# Fitting an antibody to a helical DUF2019 surface

A phenylalanine projects from a helix of the target, a DUF2019 domain-containing protein from Bacillota, and meets both chains of an antibody Fv. All structures and binding effects here are a model's estimates, presumably sensible but never measured.

Target: MNKDMIELIEEFIENAIIHGKATYDGDYKRGNKAGDKLFEICQMMKENIGLAQNMLDILLCNDEPNVKIWACSIALDMGYKVIEVEKMLRKLSEMPEIGILGFDAKMILETMDKL

Starting antibody: VH: EVQLVESGGGLIQPGGSLRLSCAASGLSVEFSLMSWVRQAPGKGLEWVSVINFRGGTKYADSVKGRFTISRDNSKNTLYLQMNSLRAEDTAVYYCARRIIFLPSWGQGTLVTVSS VL: DIQMTQSPSSLSASVGDRVTITCQASQDIIKGLNWYQQKPGKAPKLLIYDAFFRGTGVPSRFSGSGSGTDFTFTISSLQPEDIATYYCQQSYSVRWTFGQGTRLEIK

Computed backbone of the complex, before any changes:
Amino acid sequence: MNKDMIELIEEFIENAIIHGKATYDGDYKRGNKAGDKLFEICQMMKENIGLAQNMLDILLCNDEPNVKIWACSIALDMGYKVIEVEKMLRKLSEMPEIGILGFDAKMILETMDKL
Amino acid sequence: EVQLVESGGGLIQPGGSLRLSCAASGLSVEFSLMSWVRQAPGKGLEWVSVINFRGGTKYADSVKGRFTISRDNSKNTLYLQMNSLRAEDTAVYYCARRIIFLPSWGQGTLVTVSS
Amino acid sequence: DIQMTQSPSSLSASVGDRVTITCQASQDIIKGLNWYQQKPGKAPKLLIYDAFFRGTGVPSRFSGSGSGTDFTFTISSLQPEDIATYYCQQSYSVRWTFGQGTRLEIK
């Protein structure tokens, strides 16, 4: 795994954690700054499918709920690991301890649920 | 870069039929919640229809029975078949993709229903 | 269907003013609310998602707040390029519903 990809993964994880904390602590200024960085990384992943899939293989295994939520959203957008992503999102949506982040997981699941 | 490009709009007489297309790139129509939204001249936005990953569909009451949403996953293209058109169907029709963080909208195609 | 009531319908303000638009849902939608900007002849552009967070490339003068049924959108210092119509949209249900829009003009 090359150094540039490791740095991108670390930045993704850090900023997803900050972004997710904003839903609990109200620090939306830090949350939005983290969101800006996440969108920048997402754009880089869209421009390089191989990089994106290698990053997602690591990010989808991260224990932090908001890292999983962002990684799952990107994976679905690419049609990558859809079955695994569905399982992860159902787990997240049923975890009472992550609170409002579970709502984000439920909203993403509407792309996959019976209407 | 995500792009949604609508086509198939035009002038049609009441009672006629049109099929709108939405060609997508940079995203998967199959794994997205894809919607049609319309806007009559000088009016607000009105949701028309949605299709999800499982092929489930829903329609606004004003178009139910007359419009059919569908997709061709091999062409990454969304469709709206519009039958029994009425003057009140005159609008710019947008295709849109829903995900929590990155909704995407096309630029729209104009449908004019007039004698 | 979830009704979205947006206020005001139109608004005129000066460059540099703080602008506030409100949106009320007919039921609890938690944080499932987006704000869009639409300029004439263009598609709607996402400004705020999940009531609070800015979309990609959106200037920091745009912000959102609220939860449940009452939501607020704010432009902290109005700029000339902010002339547009603004819509709230609930994303709680796949049956999207929109506020009627707020037309913003510069004095």

H: and L: mark heavy- and light-chain residues; unprefixed residues belong to the target. Numbering runs sequentially along each chain. The baseline is the best design so far.

## The heavy loops and the light-chain flank

Step 1. What happens with H:S28V, H:F31Y, H:I99N and H:I100L? In CDR-H1, H:Ser28 grazes Asp77 and H:Phe31 rests on Gly79. In CDR-H3, H:Ile99 has no steady partner and H:Ile100 meets Met107 and Ile108.

Prediction: The set is computed to be favorable and becomes the baseline. H:Asn99 hydrogen-bonds to Asp77, H:Tyr31 adds Val82, H:Val28 brushes Met78 and H:Leu100 keeps Ile108. An amide probably suits the acidic neighbor, though no mutation is isolated.

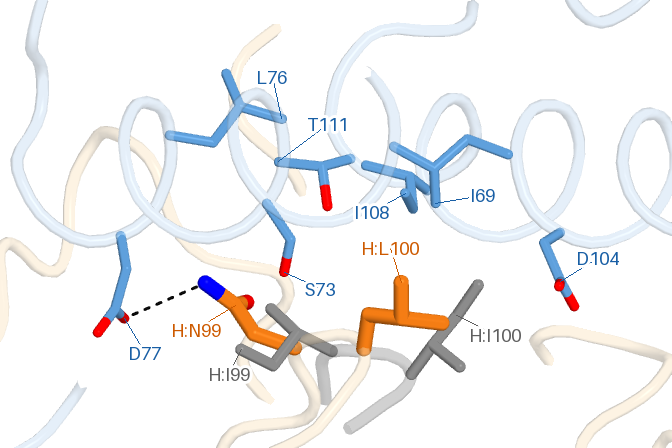
H:I100L and H:I99N near Asp77 and Ile108, with old side chains gray, new ones orange and target residues blue. The close-ups each come from a single predicted structure, whose polar contacts are dashed; the discussion ignores those that don't recur across predictions.

Step 2. How do H:L27T, L:Y49H, L:F52I and L:S91A fare? Framework residue L:Tyr49 hydrogen-bonds to His19 and touches Phe39, and L:Phe52 meets Tyr28. H:Leu27 skims Asp77, and L:Ser91 skims Met107.

Prediction: They bring a predicted loss. H:Thr27 bonds to Asp77 while H:Asn99 lets go, and L:Ile52 keeps Tyr28. L:His49, perhaps too short, loses both partners.

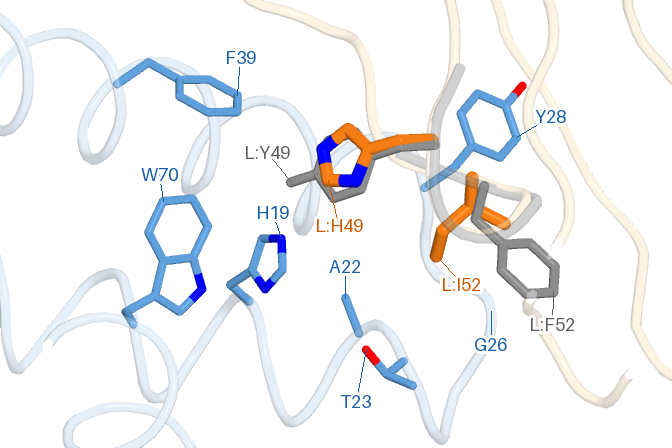
L:F52I and L:Y49H beside His19, Tyr28 and Phe39.

Step 3. What about H:S32Q and L:S91V, whose serines only brush Thr111 and Met107, respectively?

Prediction: This is a predicted gain, and both are carried forward. H:Gln32 hydrogen-bonds to Leu76's backbone, L:Val91 settles against Met107, and H:Val28 gains a backbone bond to Asp77. The larger side chains plausibly span gaps that serine cannot.

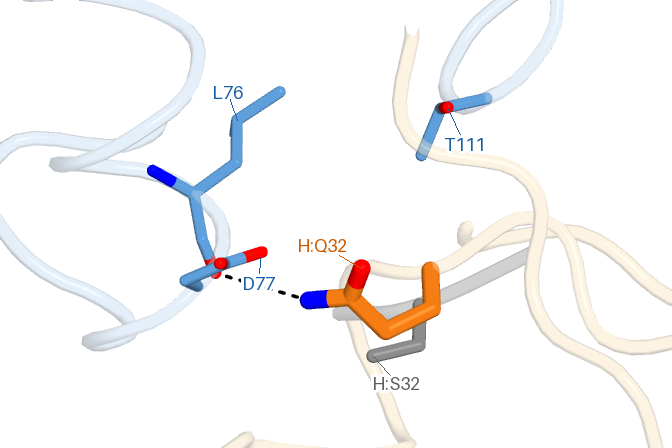
H:S32Q with Leu76, Asp77 and Thr111.

Step 4. What follows from H:R98Y, H:L100S, L:F53L and L:Y92H? H:Arg98 pairs with Glu110, and H:Leu100 lies against Asp104, Met107 and Ile108. L:Phe53 covers a patch from His19 to Gly31, and L:Tyr92 meets Phe103.

Prediction: A large loss is predicted. H:Tyr98 disengages, H:Ser100 hardly reaches its neighbors and L:Leu53 retains only His19 and Gly31, although L:His92 keeps Phe103. Losing a salt bridge and nonpolar coverage together is the likely cost.

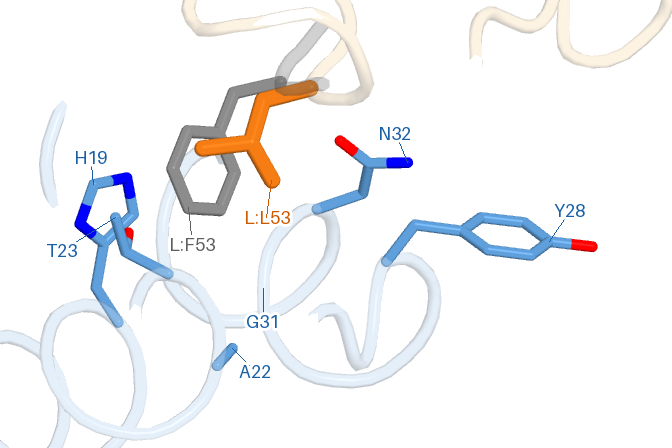
L:F53L against His19, Ala22, Tyr28 and Gly31.

## The rims at Gly79, Glu86 and Tyr28

Step 5. What do H:Y31I, H:Q32K, L:F52V and L:G55I do? H:Tyr31 touches Gly79 and Val82, H:Gln32 bonds to Leu76, L:Phe52 meets Tyr28, and L:Gly55 grazes Phe39.

Prediction: They are computed to be strongly unfavorable. None of the replacements holds a steady contact, suggesting a poorer fit on both rims.

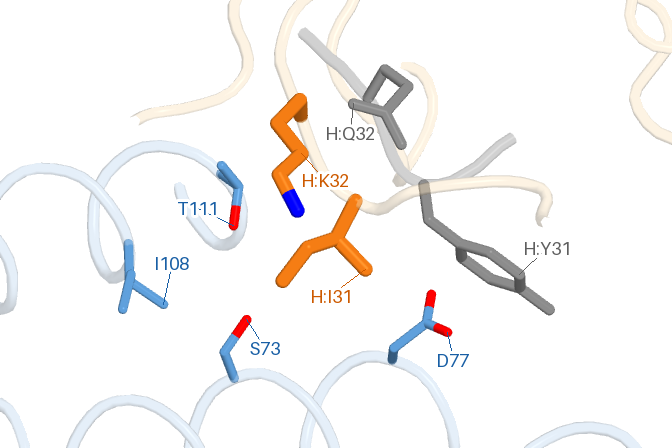
H:Y31I and H:Q32K near Asp77 and Thr111, with the old binder laid onto the new pose.

Step 6. And H:R54I with L:F52L? In CDR-H2, H:Arg54 forms a salt bridge with Glu86 and bonds to Met112's backbone; L:Phe52 leans on Tyr28.

Prediction: The predicted loss is large. The antibody cannot be placed reliably, so its new contacts are unknown. Isoleucine's inability to supply either polar interaction may matter.

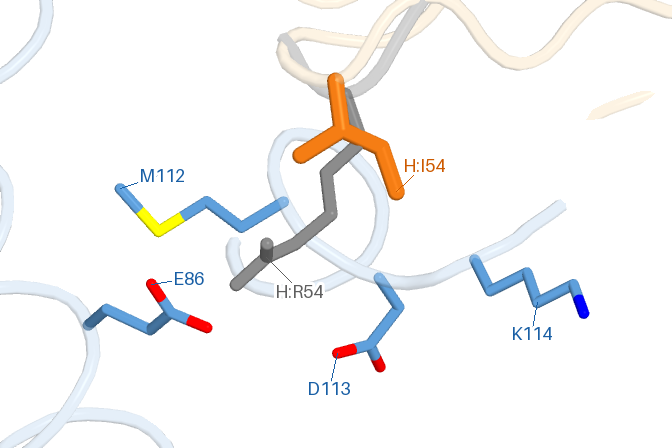
H:R54I near Glu86 and Met112, overlaid on the earlier pose.

## Around Met107 and Phe39

Step 7. How do L:G55E and L:V91I compare? L:Gly55 skims Phe39, and L:Val91 rests on Met107.

Prediction: The pair is computed to be unfavorable. The contacts stay the same and do not explain why.

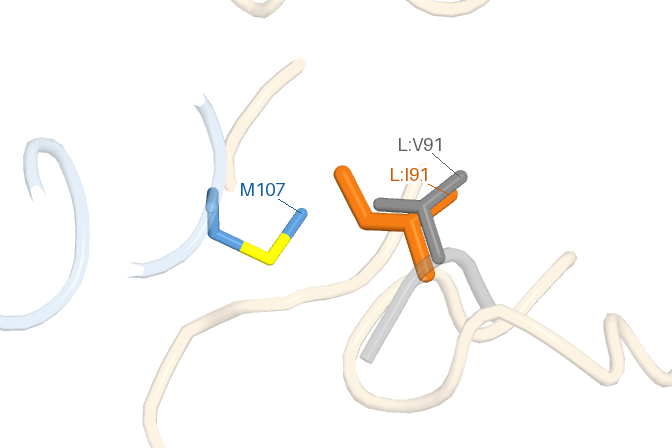
L:V91I beside Met107.

Step 8. What comes of H:L102F and L:K31G? H:Leu102 touches Phe39, while L:Lys31 lies along Ile100 and Phe103 and pairs with Asp104.

Prediction: Computed binding is about level, so the baseline stays. H:Phe102 additionally reaches Cys42, Lys46, Trp70 and Ile74, but L:Gly31 gives up the salt bridge and most packing. The effects may cancel.

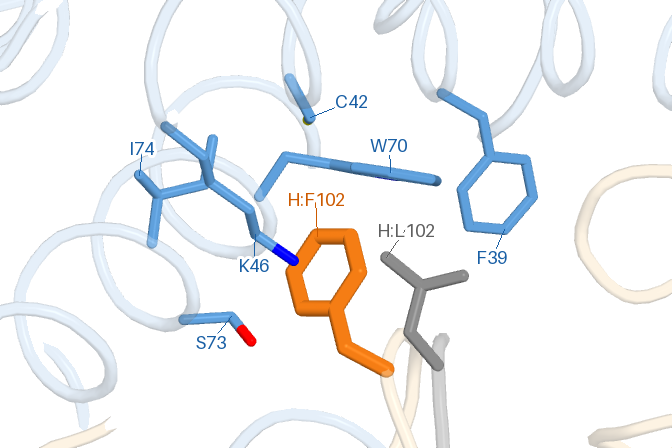
H:L102F among Phe39, Cys42, Trp70 and Ile74.

Step 9. What if H:R54T replaces the partner of Glu86, and H:L100E the leucine against Asp104, Met107 and Ile108?

Prediction: A large predicted loss follows, with no trustworthy pose. Threonine cannot form the salt bridge, and glutamate would probably put charge beside nonpolar residues and the acidic Asp104.

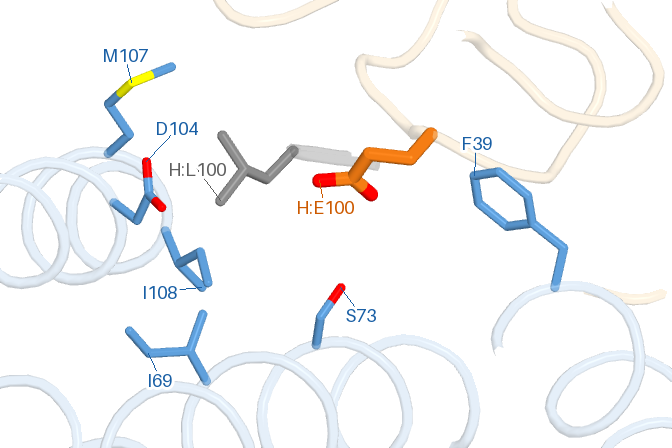
H:L100E near Asp104, Met107 and Ile108, overlaid on the earlier pose.

Step 10. How about H:Y31N and H:L100D, changing the ring over Gly79 and Val82 and that same leucine?

Prediction: These are computed to be highly unfavorable. H:Asn31 only brushes the target, and H:Asp100 keeps just Met107. Short polar groups seem ill suited to both patches.

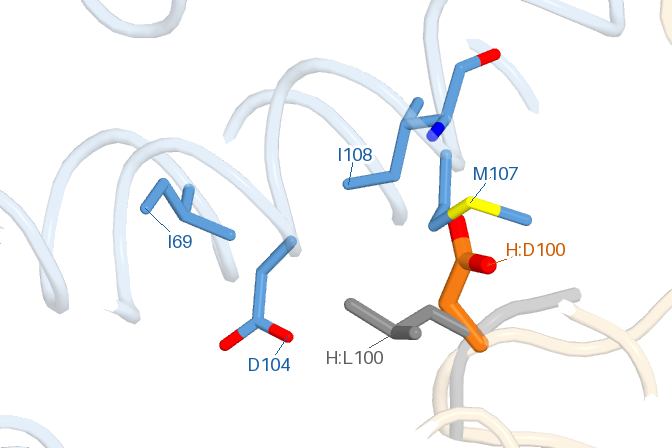
H:L100D with Asp104, Met107 and Ile108.

## Glu86 and the target's C-terminal tail

Step 11. What results from H:R54Y, H:L102Q, L:K31Y and L:G55D? H:Arg54 pairs with Glu86 and L:Lys31 with Asp104. H:Leu102 contacts Phe39, which L:Gly55 grazes.

Prediction: The result is a large predicted loss. H:Tyr54 hydrogen-bonds to Glu86 and H:Gln102 keeps Phe39, but both salt bridges vanish, as does that between H:Arg98 and Glu110. With L:Asp55 also near Asp36, poorer charge matching is a plausible cause.

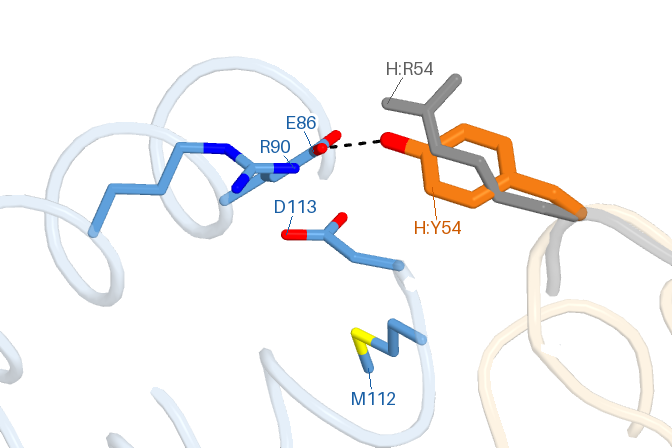
H:R54Y beside Glu86, Arg90 and Met112.

Step 12. Where do H:Y31E, H:R54E, H:G56S and L:I29V lead? H:Tyr31 covers Gly79 and Val82, and H:Arg54 holds Glu86 and Met112. H:Gly56 skims Leu115, and L:Ile29 skims Phe103.

Prediction: They lead to a predicted loss. Both glutamates make only glancing contact. H:Ser56 meets Lys114 and bonds to Leu115's backbone, which may soften the cost.

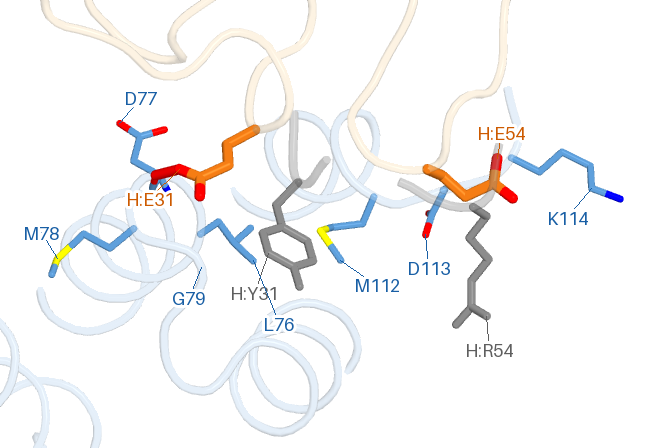
H:Y31E and H:R54E near Asp77, Gly79 and Met112.

Step 13. What of H:L102I and L:V94P? H:Leu102 meets Phe39, and L:Val94 in CDR-L3 touches Glu110 and Leu115.

Prediction: Little change is computed, and neither is kept. Both replacements preserve those contacts, suggesting tolerance for similar nonpolar shapes.

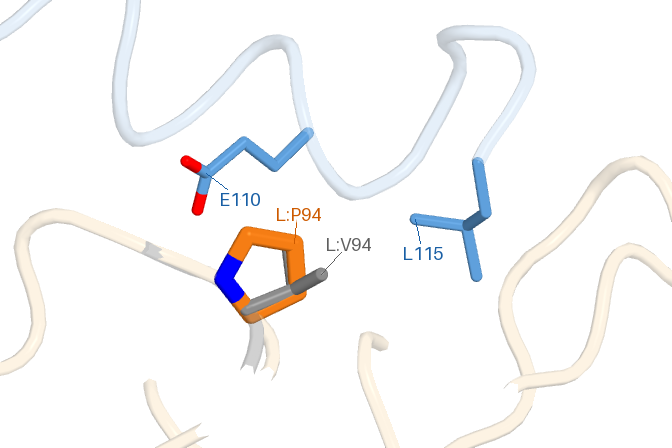
L:V94P with Glu110 and Leu115.

Step 14. How do H:F53A and L:V94Y fare? H:Phe53 touches Val82, Thr111 and Met112 and shares a backbone hydrogen bond with Thr111. L:Val94 meets Glu110 and Leu115.

Prediction: A predicted gain makes this the baseline. H:Ala53 keeps the backbone bond, so the ring appears dispensable, and L:Tyr94 rests on Leu115. Elsewhere H:Arg98 settles against Glu110 and H:Phe101 reaches His19, while H:Asn99 releases Asp77. The antibody may sit better overall, but the contacts give no clear cause.

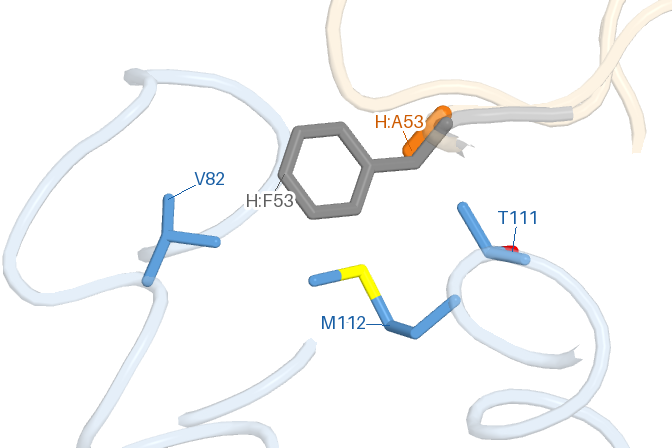
H:F53A beside Val82, Thr111 and Met112.

Step 15. What happens with H:R54K, at the Glu86 salt bridge, and L:F52S, at the Tyr28 contact?

Prediction: Together they are computed to be strongly unfavorable. H:Lys54 touches Ser73 and Met112 without pairing with Glu86, and L:Ser52 loses Tyr28. Charge alone may not replace arginine's geometry, though the missing ring could also be responsible.

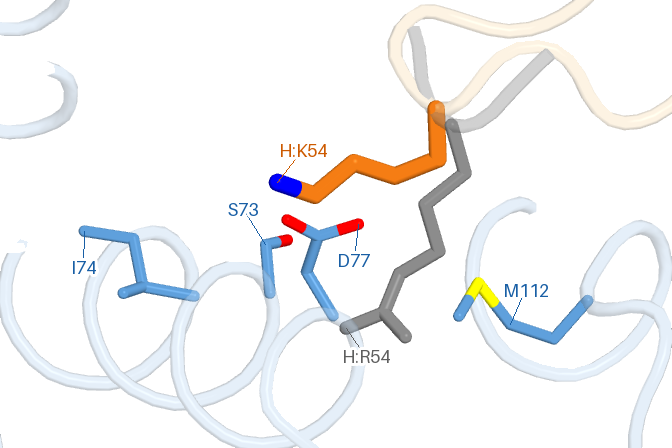
H:R54K near Ser73 and Met112, with the old binder laid onto the new pose.

## Across the helical face

Step 16. What do H:A53Y, H:R98K, L:G32A and L:V91S bring? H:Ala53 bonds to Thr111, and H:Arg98 to Glu110 and Met107's backbone. L:Gly32 grazes Phe103, and L:Val91 meets Met107.

Prediction: The set is computed to be roughly neutral and is not adopted. H:Lys98 preserves the salt bridge. New packing by H:Tyr53 on Val82 and Met112, and by L:Ala32 on Phe103 and Met107, may offset the fainter contact of L:Ser91.

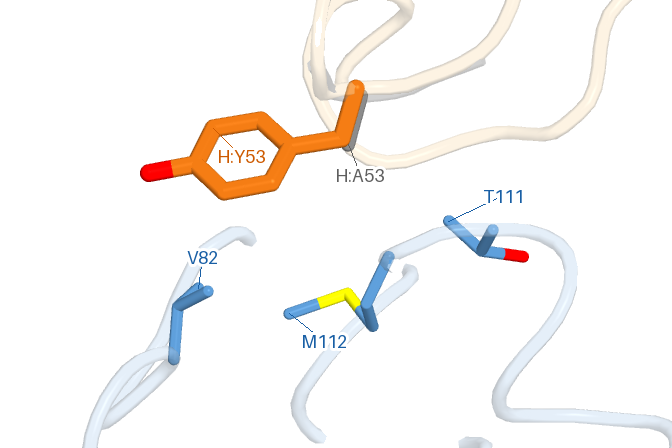
H:A53Y with Val82, Thr111 and Met112.

Step 17. And H:Y31L with L:F53A? H:Tyr31 covers Gly79 and Val82, while L:Phe53 spans His19, Ala22, Thr23, Tyr28 and Gly31.

Prediction: There is a large predicted loss, and the pose is too uncertain to read. Removing broad rings from both flanks probably sacrifices important packing.

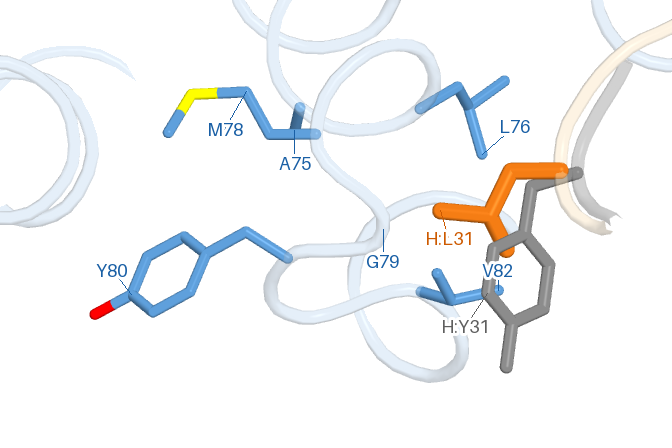
H:Y31L near Gly79 and Val82, overlaid on the earlier pose.

Step 18. What follows from H:L27N and H:F101I? H:Leu27 brushes Asp77, and H:Phe101 nestles among His19, Ile69, Trp70 and Ser73.

Prediction: The pair is computed to be very unfavorable. H:Ile101 meets only Phe39 and Trp70, H:Asn27 remains peripheral, and H:Val28 loses its bond to Asp77. Isoleucine likely fills the ring's space poorly, and CDR-H1 may also be disturbed.

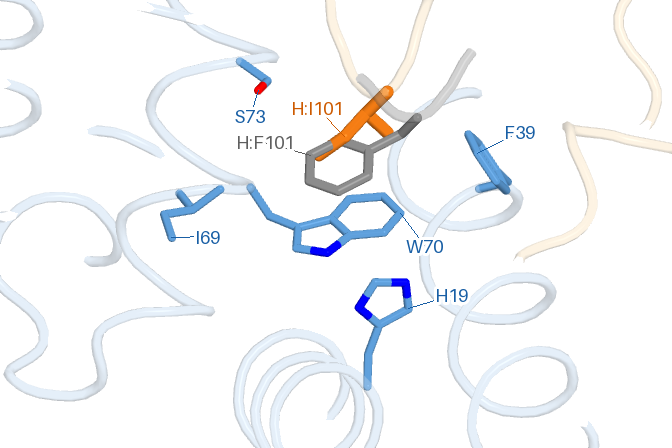
H:F101I among His19, Phe39, Ile69, Trp70 and Ser73.

## The whole interface

The best design comes from step 14 and shows a large predicted gain over the start, with a confidently modelled interface. It carries H:S28V, H:F31Y, H:S32Q, H:F53A, H:I99N, H:I100L, L:S91V and L:V94Y.

Final antibody: VH: EVQLVESGGGLIQPGGSLRLSCAASGLVVEYQLMSWVRQAPGKGLEWVSVINARGGTKYADSVKGRFTISRDNSKNTLYLQMNSLRAEDTAVYYCARRNLFLPSWGQGTLVTVSS VL: DIQMTQSPSSLSASVGDRVTITCQASQDIIKGLNWYQQKPGKAPKLLIYDAFFRGTGVPSRFSGSGSGTDFTFTISSLQPEDIATYYCQQVYSYRWTFGQGTRLEIK

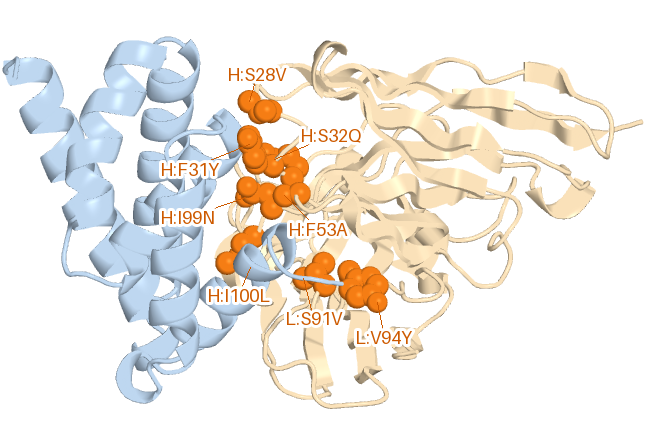
The final complex, with the target pale blue, the binder pale orange and mutated side chains as orange spheres.

Because mutations come in groups, individual preferences are inferences. The predictions favor a nonpolar center, with H:Leu100 and L:Val91 on Met107 and H:Phe101 by Trp70, flanked by rings at H:Tyr31, L:Tyr49, L:Phe52 and L:Phe53. They also favor positive partners for the target's acids, especially H:Arg54 for Glu86, along with H:Arg98 or a lysine for Glu110 and L:Lys31 for Asp104. Neutral amides suit H:Gln32 and H:Asn99, which end up bonding to Leu76 and Ser73.

There appears to be room for variation at H:53, H:102 and L:94. The predictions argue against small polar or acidic residues at H:100, replacing H:Arg54, and trimming the rings at H:31, H:101 and L:53.